A phenylalanine on a helix of the HicB family antitoxin from Acidobacteriota marks the site considered here, flanked by charged residues and a neighbouring strand. The binder is a nanobody, numbered sequentially rather than by an antibody scheme. All structures and effects on binding described here are computed, not measured.

Target sequence: MEYKGFNAKVEYSADDEVFWGRLLGVDDIVTFEGKSVRELKRSMKDSVEFYLDICSRAGQEPRKKFSGKLLLRLTPELHAEIAKAAEASGQSINEWSKRVFQQAVKG

Starting nanobody: QVQLVETGGGLVQAGGSLRLSCAASGNTSNIYSMGWYRQAPGKQRELVAAITIGGSKLYADSVQGRFTISRDNAKNAVYLQMNSLTPEDTAVYFCNANTRDDDGYERGPSYWGQGTQVTVSS

Predicted starting complex, target first:
């Protein structure tokens, strides 16, 4: 579910008979709800416009900024295993890890 | 003009709770959202939580799960329930109301309360 380049995670609450949504890819927690798919889509649109308005008034970037740099804390044993696998593949640890991460996020 | 009146600040021990209230009066028909910002000494004002007339909610990541915003449309009031408070939550909390123009297409003025002090002791 997408609006203006934002995506949302949607869940259904059987107890309340309502769909609940949360915006993805933002630093803040933005939520909305609807009792039907149509109402939920309208609520998402309103939530995105709301978040954009808040960010604009504050001079803040609405989307998460990512440097592309990721620092991981690993056990020495796992670090050694990754280094060995990367070498065996003819890749740097960074290249090997990026390939593994890309495969994992594709699902 | 919109006037905002905050209540509910004070001194509380870590782990405690406070409930902030803000009532809007004056020309409130164009209010699109209301919310809470906070400013600690030497720091920039930061968003805490906000809510639209349609019920959409926004929380800063730092308060997620601990703070709950709600509103009463009939009273043009917004409430912030603050649980599990820590010393890092110490700040002046400002009520905010944002408006849209009469047609609803463009950003209107923002309005701010005078602020209420929240102090969380360790």
């Amino acid at each position: 579910m997408e609006y203006k380049g934002f995506n949302a995670k949607v869940e259904y609450s059987a107890d309340d008979e309502v769909f609940w949504g949360r915006l993805l890819g933002v630093d803040d927690i933005v939520t909305f709800e609807g009792k039907s798919v149509r109402e939920l889509k309208r609520s998402m649109k309103d939530s995105v416009e709301f978040y954009l308005d808040i960010c604009s008034r504050a001079g803040q970037e609405p989307r998460k900024k990512f440097s592309g740099k990721l620092l991981l804390r690993l056990t020495p044993e796992l670090h050694a295993e990754i280094a060995k696998a990367a070498e065996a593949s003819g890749q740097s640890i960074n290249e090997w890890s990026k390939r593994v991460f890309q495969q994992a996020v594709k699902g | 003009q919109v006037q905002l009146v905050e209540t509910g600040g004070g001194l509380v021990q870590a782990g405690g709770s406070l409930r902030l209230s803000c009532a809007a009066s004056g020309n409130t028909s164009n209010i699109y959202s209301m919310g809470w910002y906070r400013q600690a000494p030497g720091k920039q004002r930061e968003l805490v939580a906000a809510i639209t007339i349609g019920g959409s909610k926004l929380y800063a990541d730092s308060v997620q799960g601990r703070f709950t915003i709600s509103r009463d449309n009939a009273k043009n009031a917004v409430y912030l329930q603050m649980n599990s408070l820590t010393p890092e939550d110490t700040a002046v909390y400002f009520c905010n109301a944002n408006t849209r123009d009469d047609d609803g297409y463009e950003r209107g003025p923002s309005y701010w309360g005078q602020g209420t002090q929240v102090t969380v002791s360790s």

That phenylalanine, target Phe50, initially contacts nanobody Tyr32, Ser33, Ala50, Thr52 and Leu58. CDR2 pairs with the target strand at Ile29 and Thr31, while CDR3 gathers around target Arg57. Every substitution is in the nanobody and is judged against the running best, initially the starting design.

Round 1 combines p.Ser33Gly in CDR1, where serine touches target Phe50, with p.Tyr59Ile in CDR2, where the backbone hydrogen-bonds to target Ile29. The variant is predicted to bind about equally well and is not kept. Glycine only grazes Phe50, while isoleucine preserves the backbone bond, which needs no particular side chain.

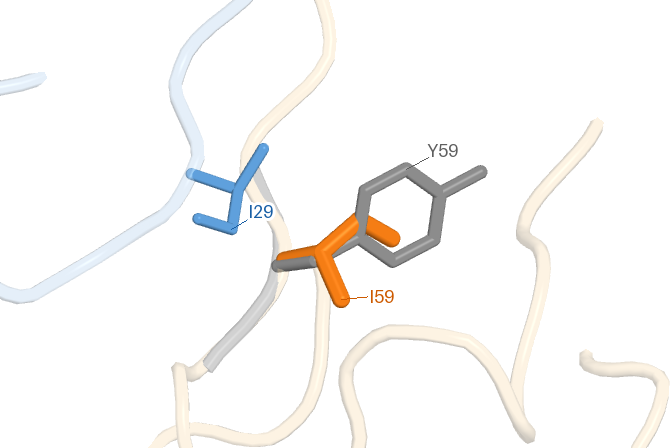
p.Tyr59Ile beside target Ile29, with the old side chain gray, the new one orange and target residues blue. Only one of the repeated predictions is pictured each time, with dashes for its possible hydrogen bonds; the text counts only contacts that most of the models share.

Round 2 introduces p.Tyr59Trp at the same strand contact and p.Thr99Lys in CDR3, where the backbone bonds to target Arg57. Predicted binding is worse. Tryptophan adds packing against target Ile29, but Lys99 makes no lasting contact, and a positive charge may be unwelcome near Arg57.

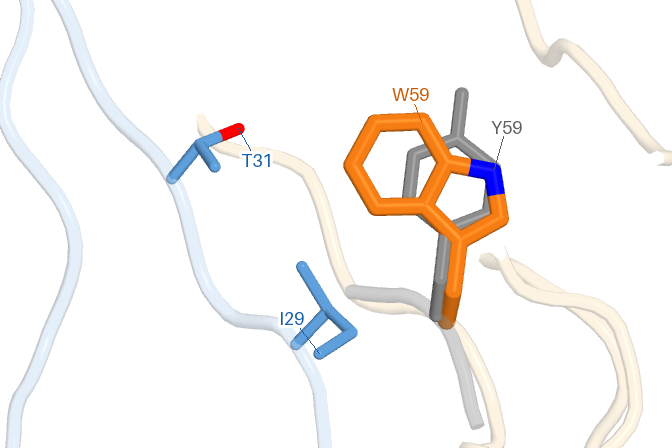
p.Tyr59Trp with target Ile29 and Thr31.

In round 3, p.Ser56Asp replaces a hydrogen-bond partner of target Ser47, and p.Leu58Trp replaces a leucine nestled among target Asp28, Val30, Phe50, Tyr51 and Ile54. The pair is predicted to bind far worse. No reliable complex emerges, so crowding by tryptophan and the cost of burying aspartate are only conjectures.

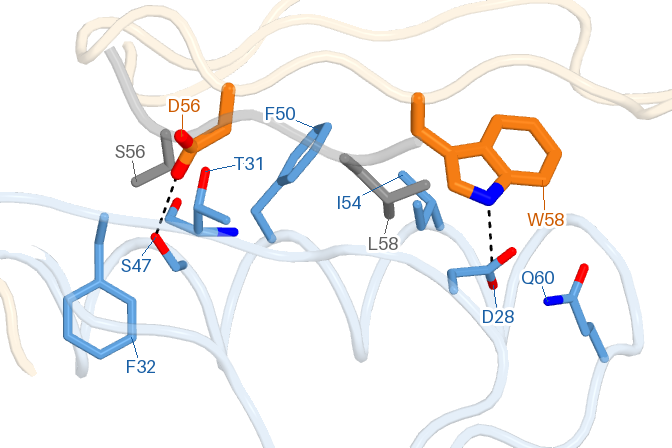
p.Leu58Trp and p.Ser56Asp with target residues including Asp28, Ser47, Phe50 and Ile54.

Round 4 applies p.Leu58Tyr in that largely hydrophobic pocket and p.Tyr59Asp at the backbone link to target Ile29. Binding is predicted to be far worse, and the nanobody's placement is uncertain. The pocket may not accommodate a hydroxyl, or aspartate may be repelled by target Asp27 and Asp28.

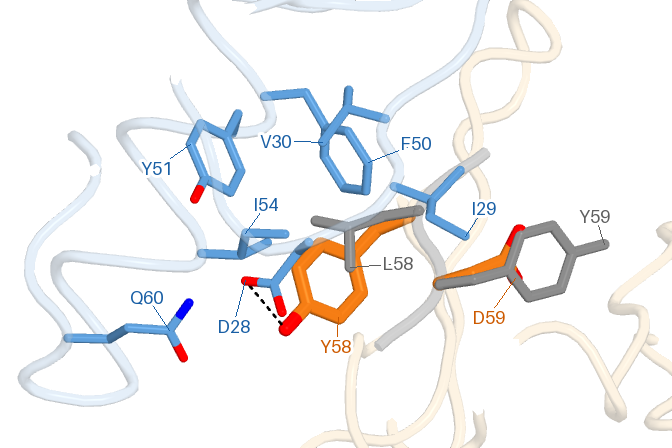
p.Leu58Tyr and p.Tyr59Asp with target residues including Ile29, Val30, Phe50 and Tyr51.

Round 5 joins p.Tyr59Arg, opposite target Ile29, to p.Thr99Asp and p.Ser110Arg, both replacing residues hydrogen-bonded to target Arg57. Predicted binding is essentially unchanged, and the running best stands. Arg59 retains the strand pairing and leans on Ile29, Asp99 disengages, and Arg110 lies against the like-charged Arg57. A new backbone bond from nanobody Asp61 to target Asp28 may offset the losses.

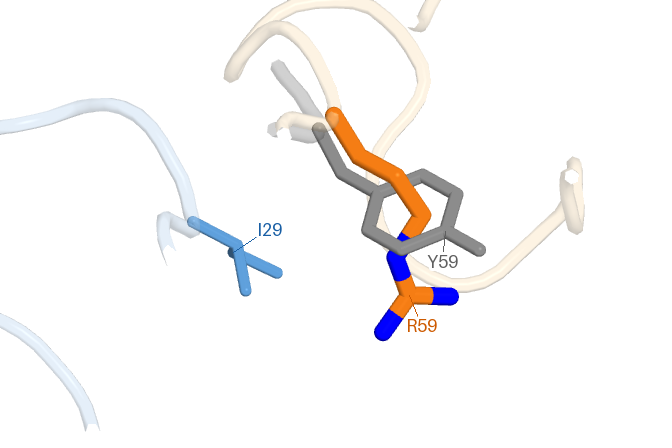
p.Tyr59Arg beside target Ile29.

In round 6, p.Arg107Tyr removes a CDR3 arginine that bonds to target Ser56 and rests on target Arg57, while p.Ser110Thr alters a hydrogen-bond partner of that same Arg57. The design is predicted to bind worse. Threonine keeps its bond, but tyrosine merely lies against target Asp53, suggesting that the arginine's contacts outweigh its charge repulsion.

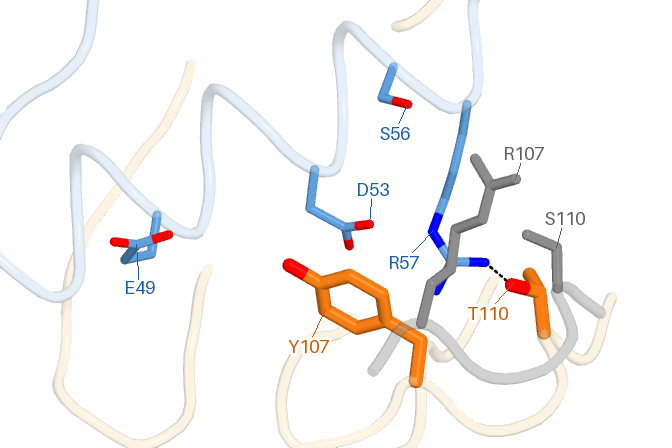
p.Arg107Tyr and p.Ser110Thr with target Glu49, Asp53, Ser56 and Arg57.

Round 7 pairs p.Ile51Trp, at a CDR2 residue that only skims target Phe50, with p.Ser56Gly, at the hydrogen bond to target Ser47. The prediction is for worse binding. Tryptophan gains nothing, glycine cannot make the side-chain bond, and nanobody Leu58 leaves target Ile54, perhaps reflecting a looser CDR2.

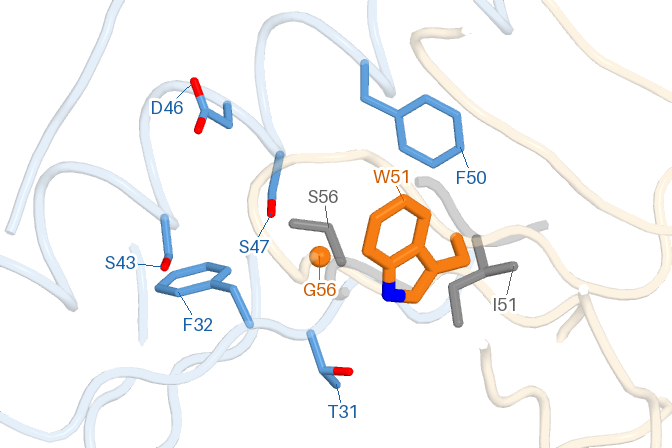
p.Ser56Gly and p.Ile51Trp with target residues including Thr31, Phe32, Ser47 and Phe50.

Round 8 makes p.Leu58Phe alone, in the pocket lined by target Val30, Phe50 and Tyr51. This variant is predicted to bind better and becomes the running best. The ring meets target Asp28, Phe50 and Tyr51, and framework Tyr37 and Leu47 now reach the target, although nanobody Ser56 loses its hydrogen bond. Phenylalanine plausibly complements the aromatic lining without tryptophan's bulk or tyrosine's hydroxyl.

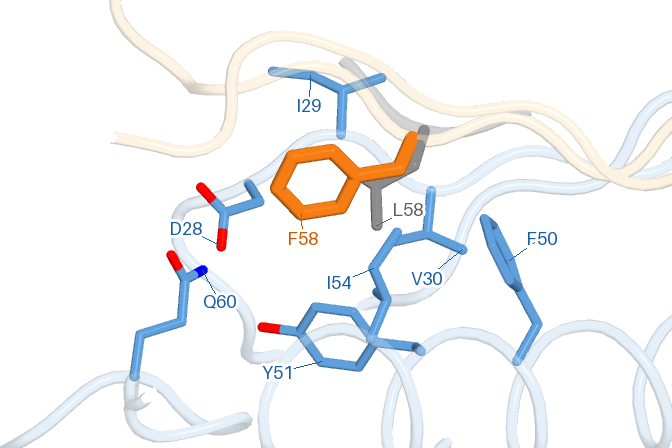
p.Leu58Phe with target residues including Asp28, Val30, Phe50, Tyr51 and Ile54.

Round 9 comprises p.Ala50Leu, where alanine abuts target Phe50, p.Ile51Phe, where contact with it is marginal, and p.Gly108Leu, where the backbone bonds to target Arg57. The combination is predicted to bind far worse. No dependable binding mode is found; all these side chains grow, so crowding is plausible but cannot be localized.

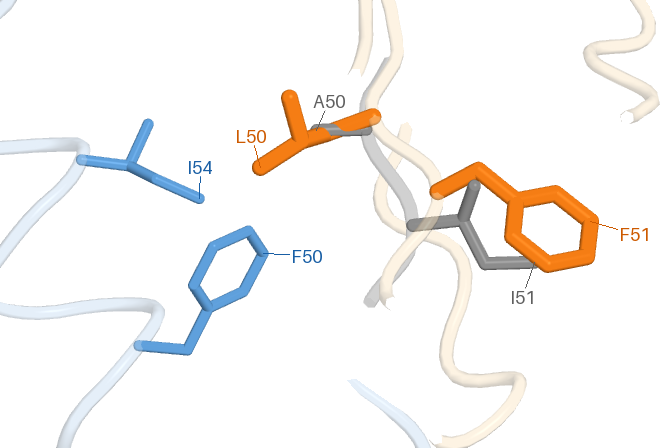
p.Ala50Leu and p.Ile51Phe with target Phe50 and Ile54.

Round 10 brings p.Gly55Arg, at a CDR2 glycine brushing target Thr31, p.Tyr59Ser, at the tyrosine bonded to and resting on target Ile29, and p.Ser110Asp, at the hydrogen bond to target Arg57. Predicted binding is better, and all three are carried forward. Arg55 reaches target Glu33, Ser59 maintains the strand pairing, and Asp110 forms a salt bridge with Arg57. Nanobody Asp61 also engages target Asp27 and Asp28. Complementary charges probably help, though no single substitution can be credited.

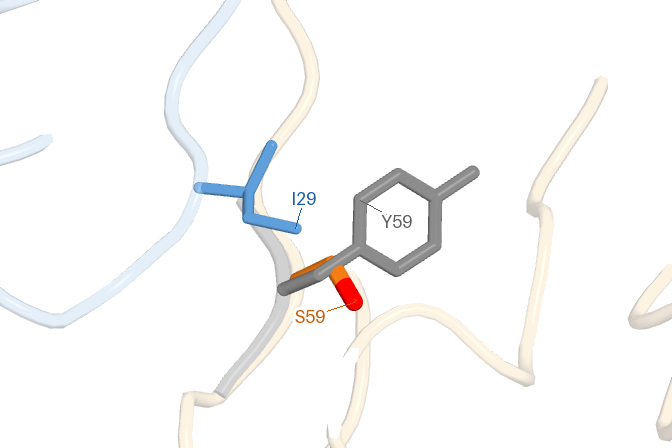
p.Tyr59Ser beside target Ile29.

In round 11, p.Arg100His replaces a CDR3 arginine that forms a salt bridge with target Asp53 while lying near target Arg57. The variant is predicted to bind worse. Histidine, shorter and mostly neutral, holds no stable contact, so the missing bridge is the likely cause.

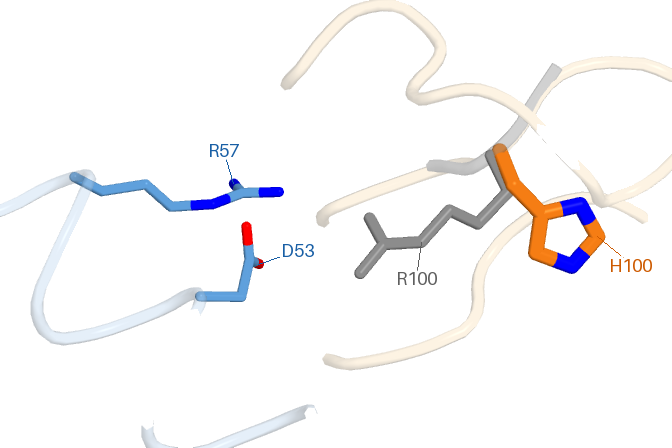
p.Arg100His with target Asp53 and Arg57.

Round 12 tests p.Asp101Tyr at a CDR3 position with no persistent target contact. Predicted binding hardly changes, and the substitution is not retained. Tyrosine likewise stays clear of the target, leaving its ring nothing to pack against.

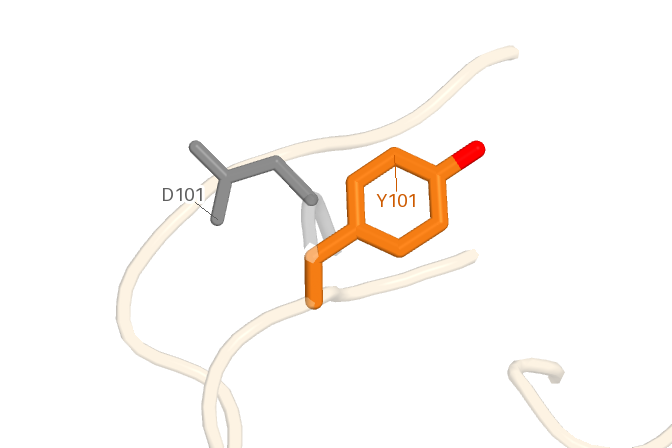
p.Asp101Tyr, with no target residue close enough to be drawn.

Round 13 couples p.Ser33Asn, against target Phe50, with p.Asp110Glu, at the salt bridge to target Arg57. Together they are predicted to bind worse. Asparagine still touches Phe50, but glutamate scarcely reaches Arg57 despite its charge, suggesting that the bridge depends on side-chain length.

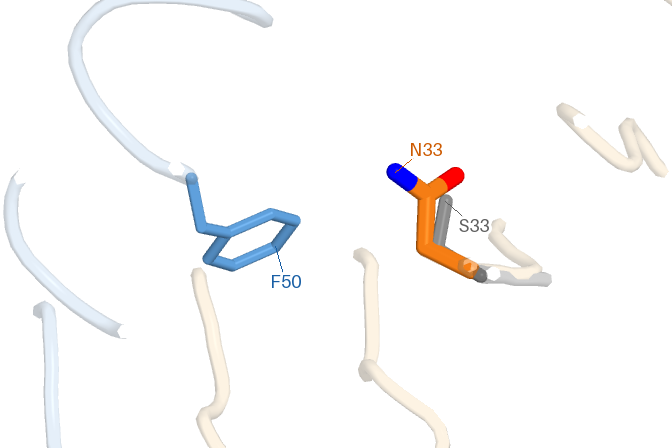
p.Ser33Asn beside target Phe50.

Round 14 makes p.Ser59Asn, at the backbone bond to target Ile29, and p.Asn98Arg, at a CDR3 residue now only glancing off target Arg57. Binding is predicted to be comparable, so neither is kept. The strand bond persists, and Arg98 bridges to target Asp53 while pressing against Arg57, where repulsion may cancel the gain.

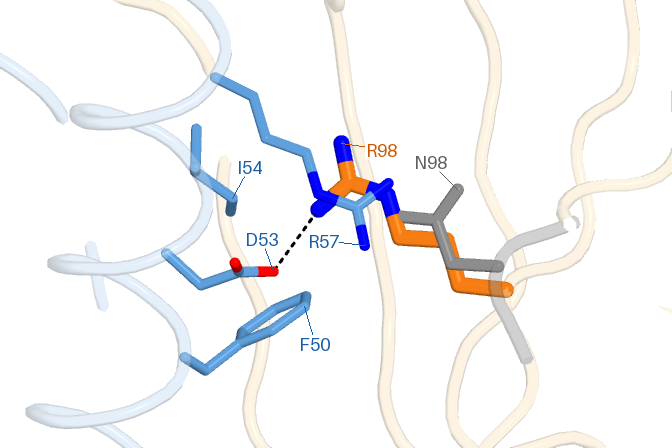
p.Asn98Arg with target Phe50, Asp53, Ile54 and Arg57.

In round 15, p.Ser33Asp changes the contact with target Phe50, and p.Arg55Ile the contact with target Glu33. The model predicts far worse binding. Asp33 sits near the like-charged target Asp53 and bridges to target Arg57, which loses its bridge to nanobody Asp110. Isoleucine still touches Glu33 but offers no countercharge, so both substitutions may spoil the electrostatic match.

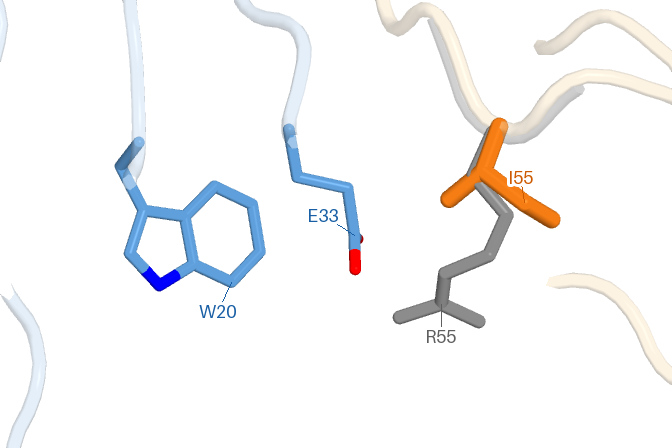
p.Arg55Ile with target Trp20 and Glu33.

Round 16 combines p.Ser33Tyr, at the serine against target Phe50, with p.Asn98Lys, at the faint contact with target Arg57. The pair is predicted to bind better and enters the running best. Tyr33 spans target Phe50 and Ile54 and hydrogen-bonds to target Asp53, while Lys98 lies along Arg57 despite their shared charge. A hydroxyl-tipped ring seems suited to this mixed surface, although its effect is not isolated.

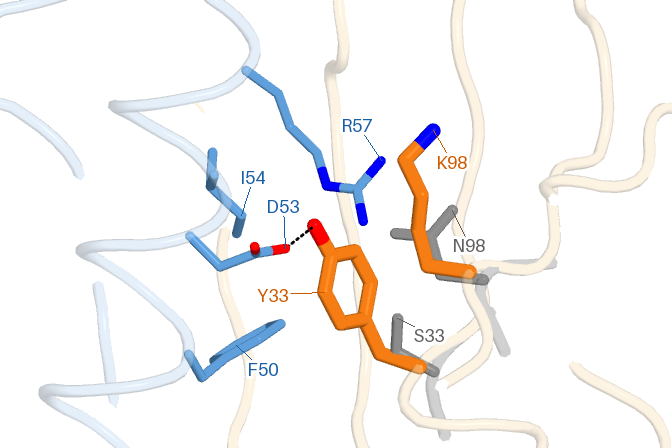
p.Ser33Tyr and p.Asn98Lys with target Phe50, Asp53, Ile54 and Arg57.

Round 17 restores the original residue through p.Ser59Tyr, where serine pairs by its backbone with target Ile29. The reversion is predicted to bind worse. Tyrosine keeps that bond and adds packing on Ile29, but nanobody Asp61 parts from target Asp27. The ring may hinder that neighbouring contact, though the explanation is tentative.

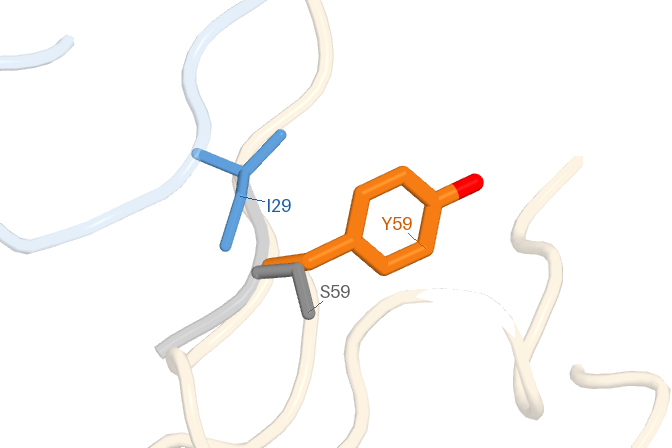
p.Ser59Tyr beside target Ile29.

Round 18 introduces p.Thr52Ile, against target Phe50, p.Ser56Glu, against target Ser47 and Phe50, and p.Lys57Gln, at the backbone bond to target Thr31. Predicted binding is far worse, with no trustworthy arrangement of the complex. As in round 3, an acid at nanobody position 56 is a suspect, but it is never tested alone.

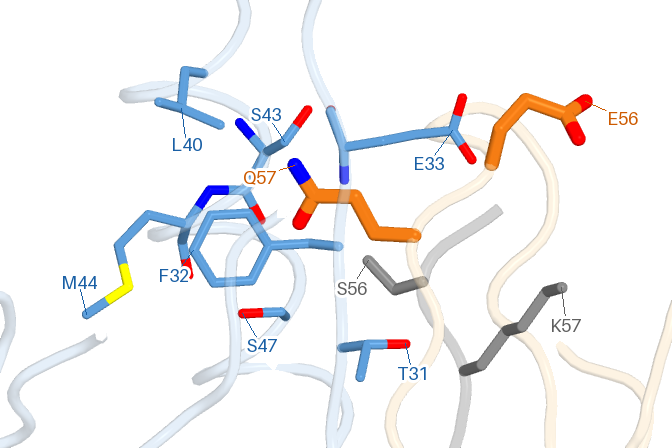
p.Ser56Glu and p.Lys57Gln, laid onto the earlier design's pose, with target residues including Thr31, Phe32 and Ser47.

Round 19 pairs p.Thr52Asp, where threonine touches target Phe50, with p.Lys98Pro, where lysine lies along target Arg57. The variant is predicted to bind worse. Both contacts survive and CDR3 gains backbone bonds to Arg57, but nanobody Arg55 leaves target Glu33 and nanobody Arg107 loses a salt bridge to target Asp53. A charge against the ring or a proline-constrained loop could be responsible.

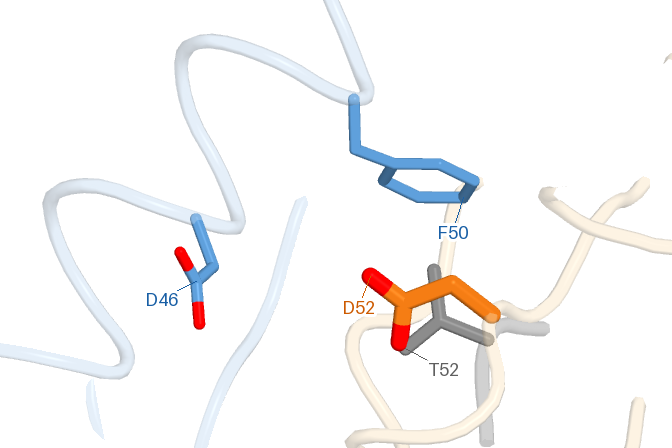
p.Thr52Asp with target Asp46 and Phe50.

The best design overall is that of round 16, carrying p.Ser33Tyr, p.Gly55Arg, p.Leu58Phe, p.Tyr59Ser, p.Asn98Lys and p.Ser110Asp. It is predicted to bind far better than the start, with a confidently modelled interface.

Final nanobody: QVQLVETGGGLVQAGGSLRLSCAASGNTSNIYYMGWYRQAPGKQRELVAAITIGRSKFSADSVQGRFTISRDNAKNAVYLQMNSLTPEDTAVYFCNAKTRDDDGYERGPDYWGQGTQVTVSS

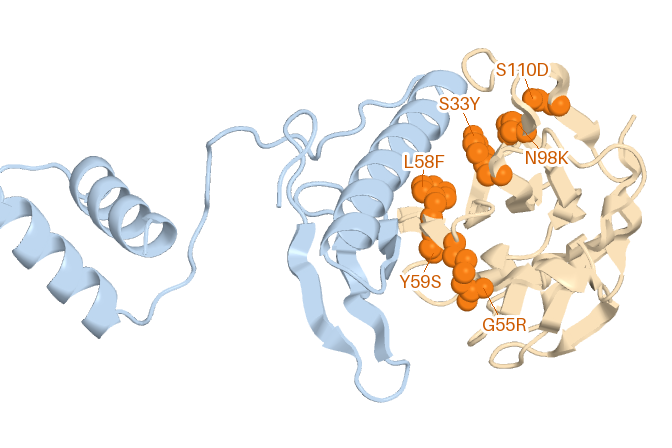
The final complex, with the target pale blue, the nanobody pale orange and side chains that differ from the start as orange spheres.

The predictions favor an aromatic enclosure of target Phe50, built from nanobody Tyr32, Tyr33 and Phe58, with small residues retained at nanobody positions 50, 52 and 56. Along the target strand, they favor backbone pairing through nanobody positions 57 and 59, with serine preferred to tyrosine at 59. Around this core, they favor matched charges: nanobody Arg55 facing target Glu33, Arg100 and Arg107 near target Asp53, and the short Asp110 against target Arg57. They disfavor designs with acids at nanobody positions 33, 52 or 56, added bulk at 50 and 51, tryptophan or tyrosine at 58, or glutamate at 110, although each of these warnings comes from substitutions made in combination.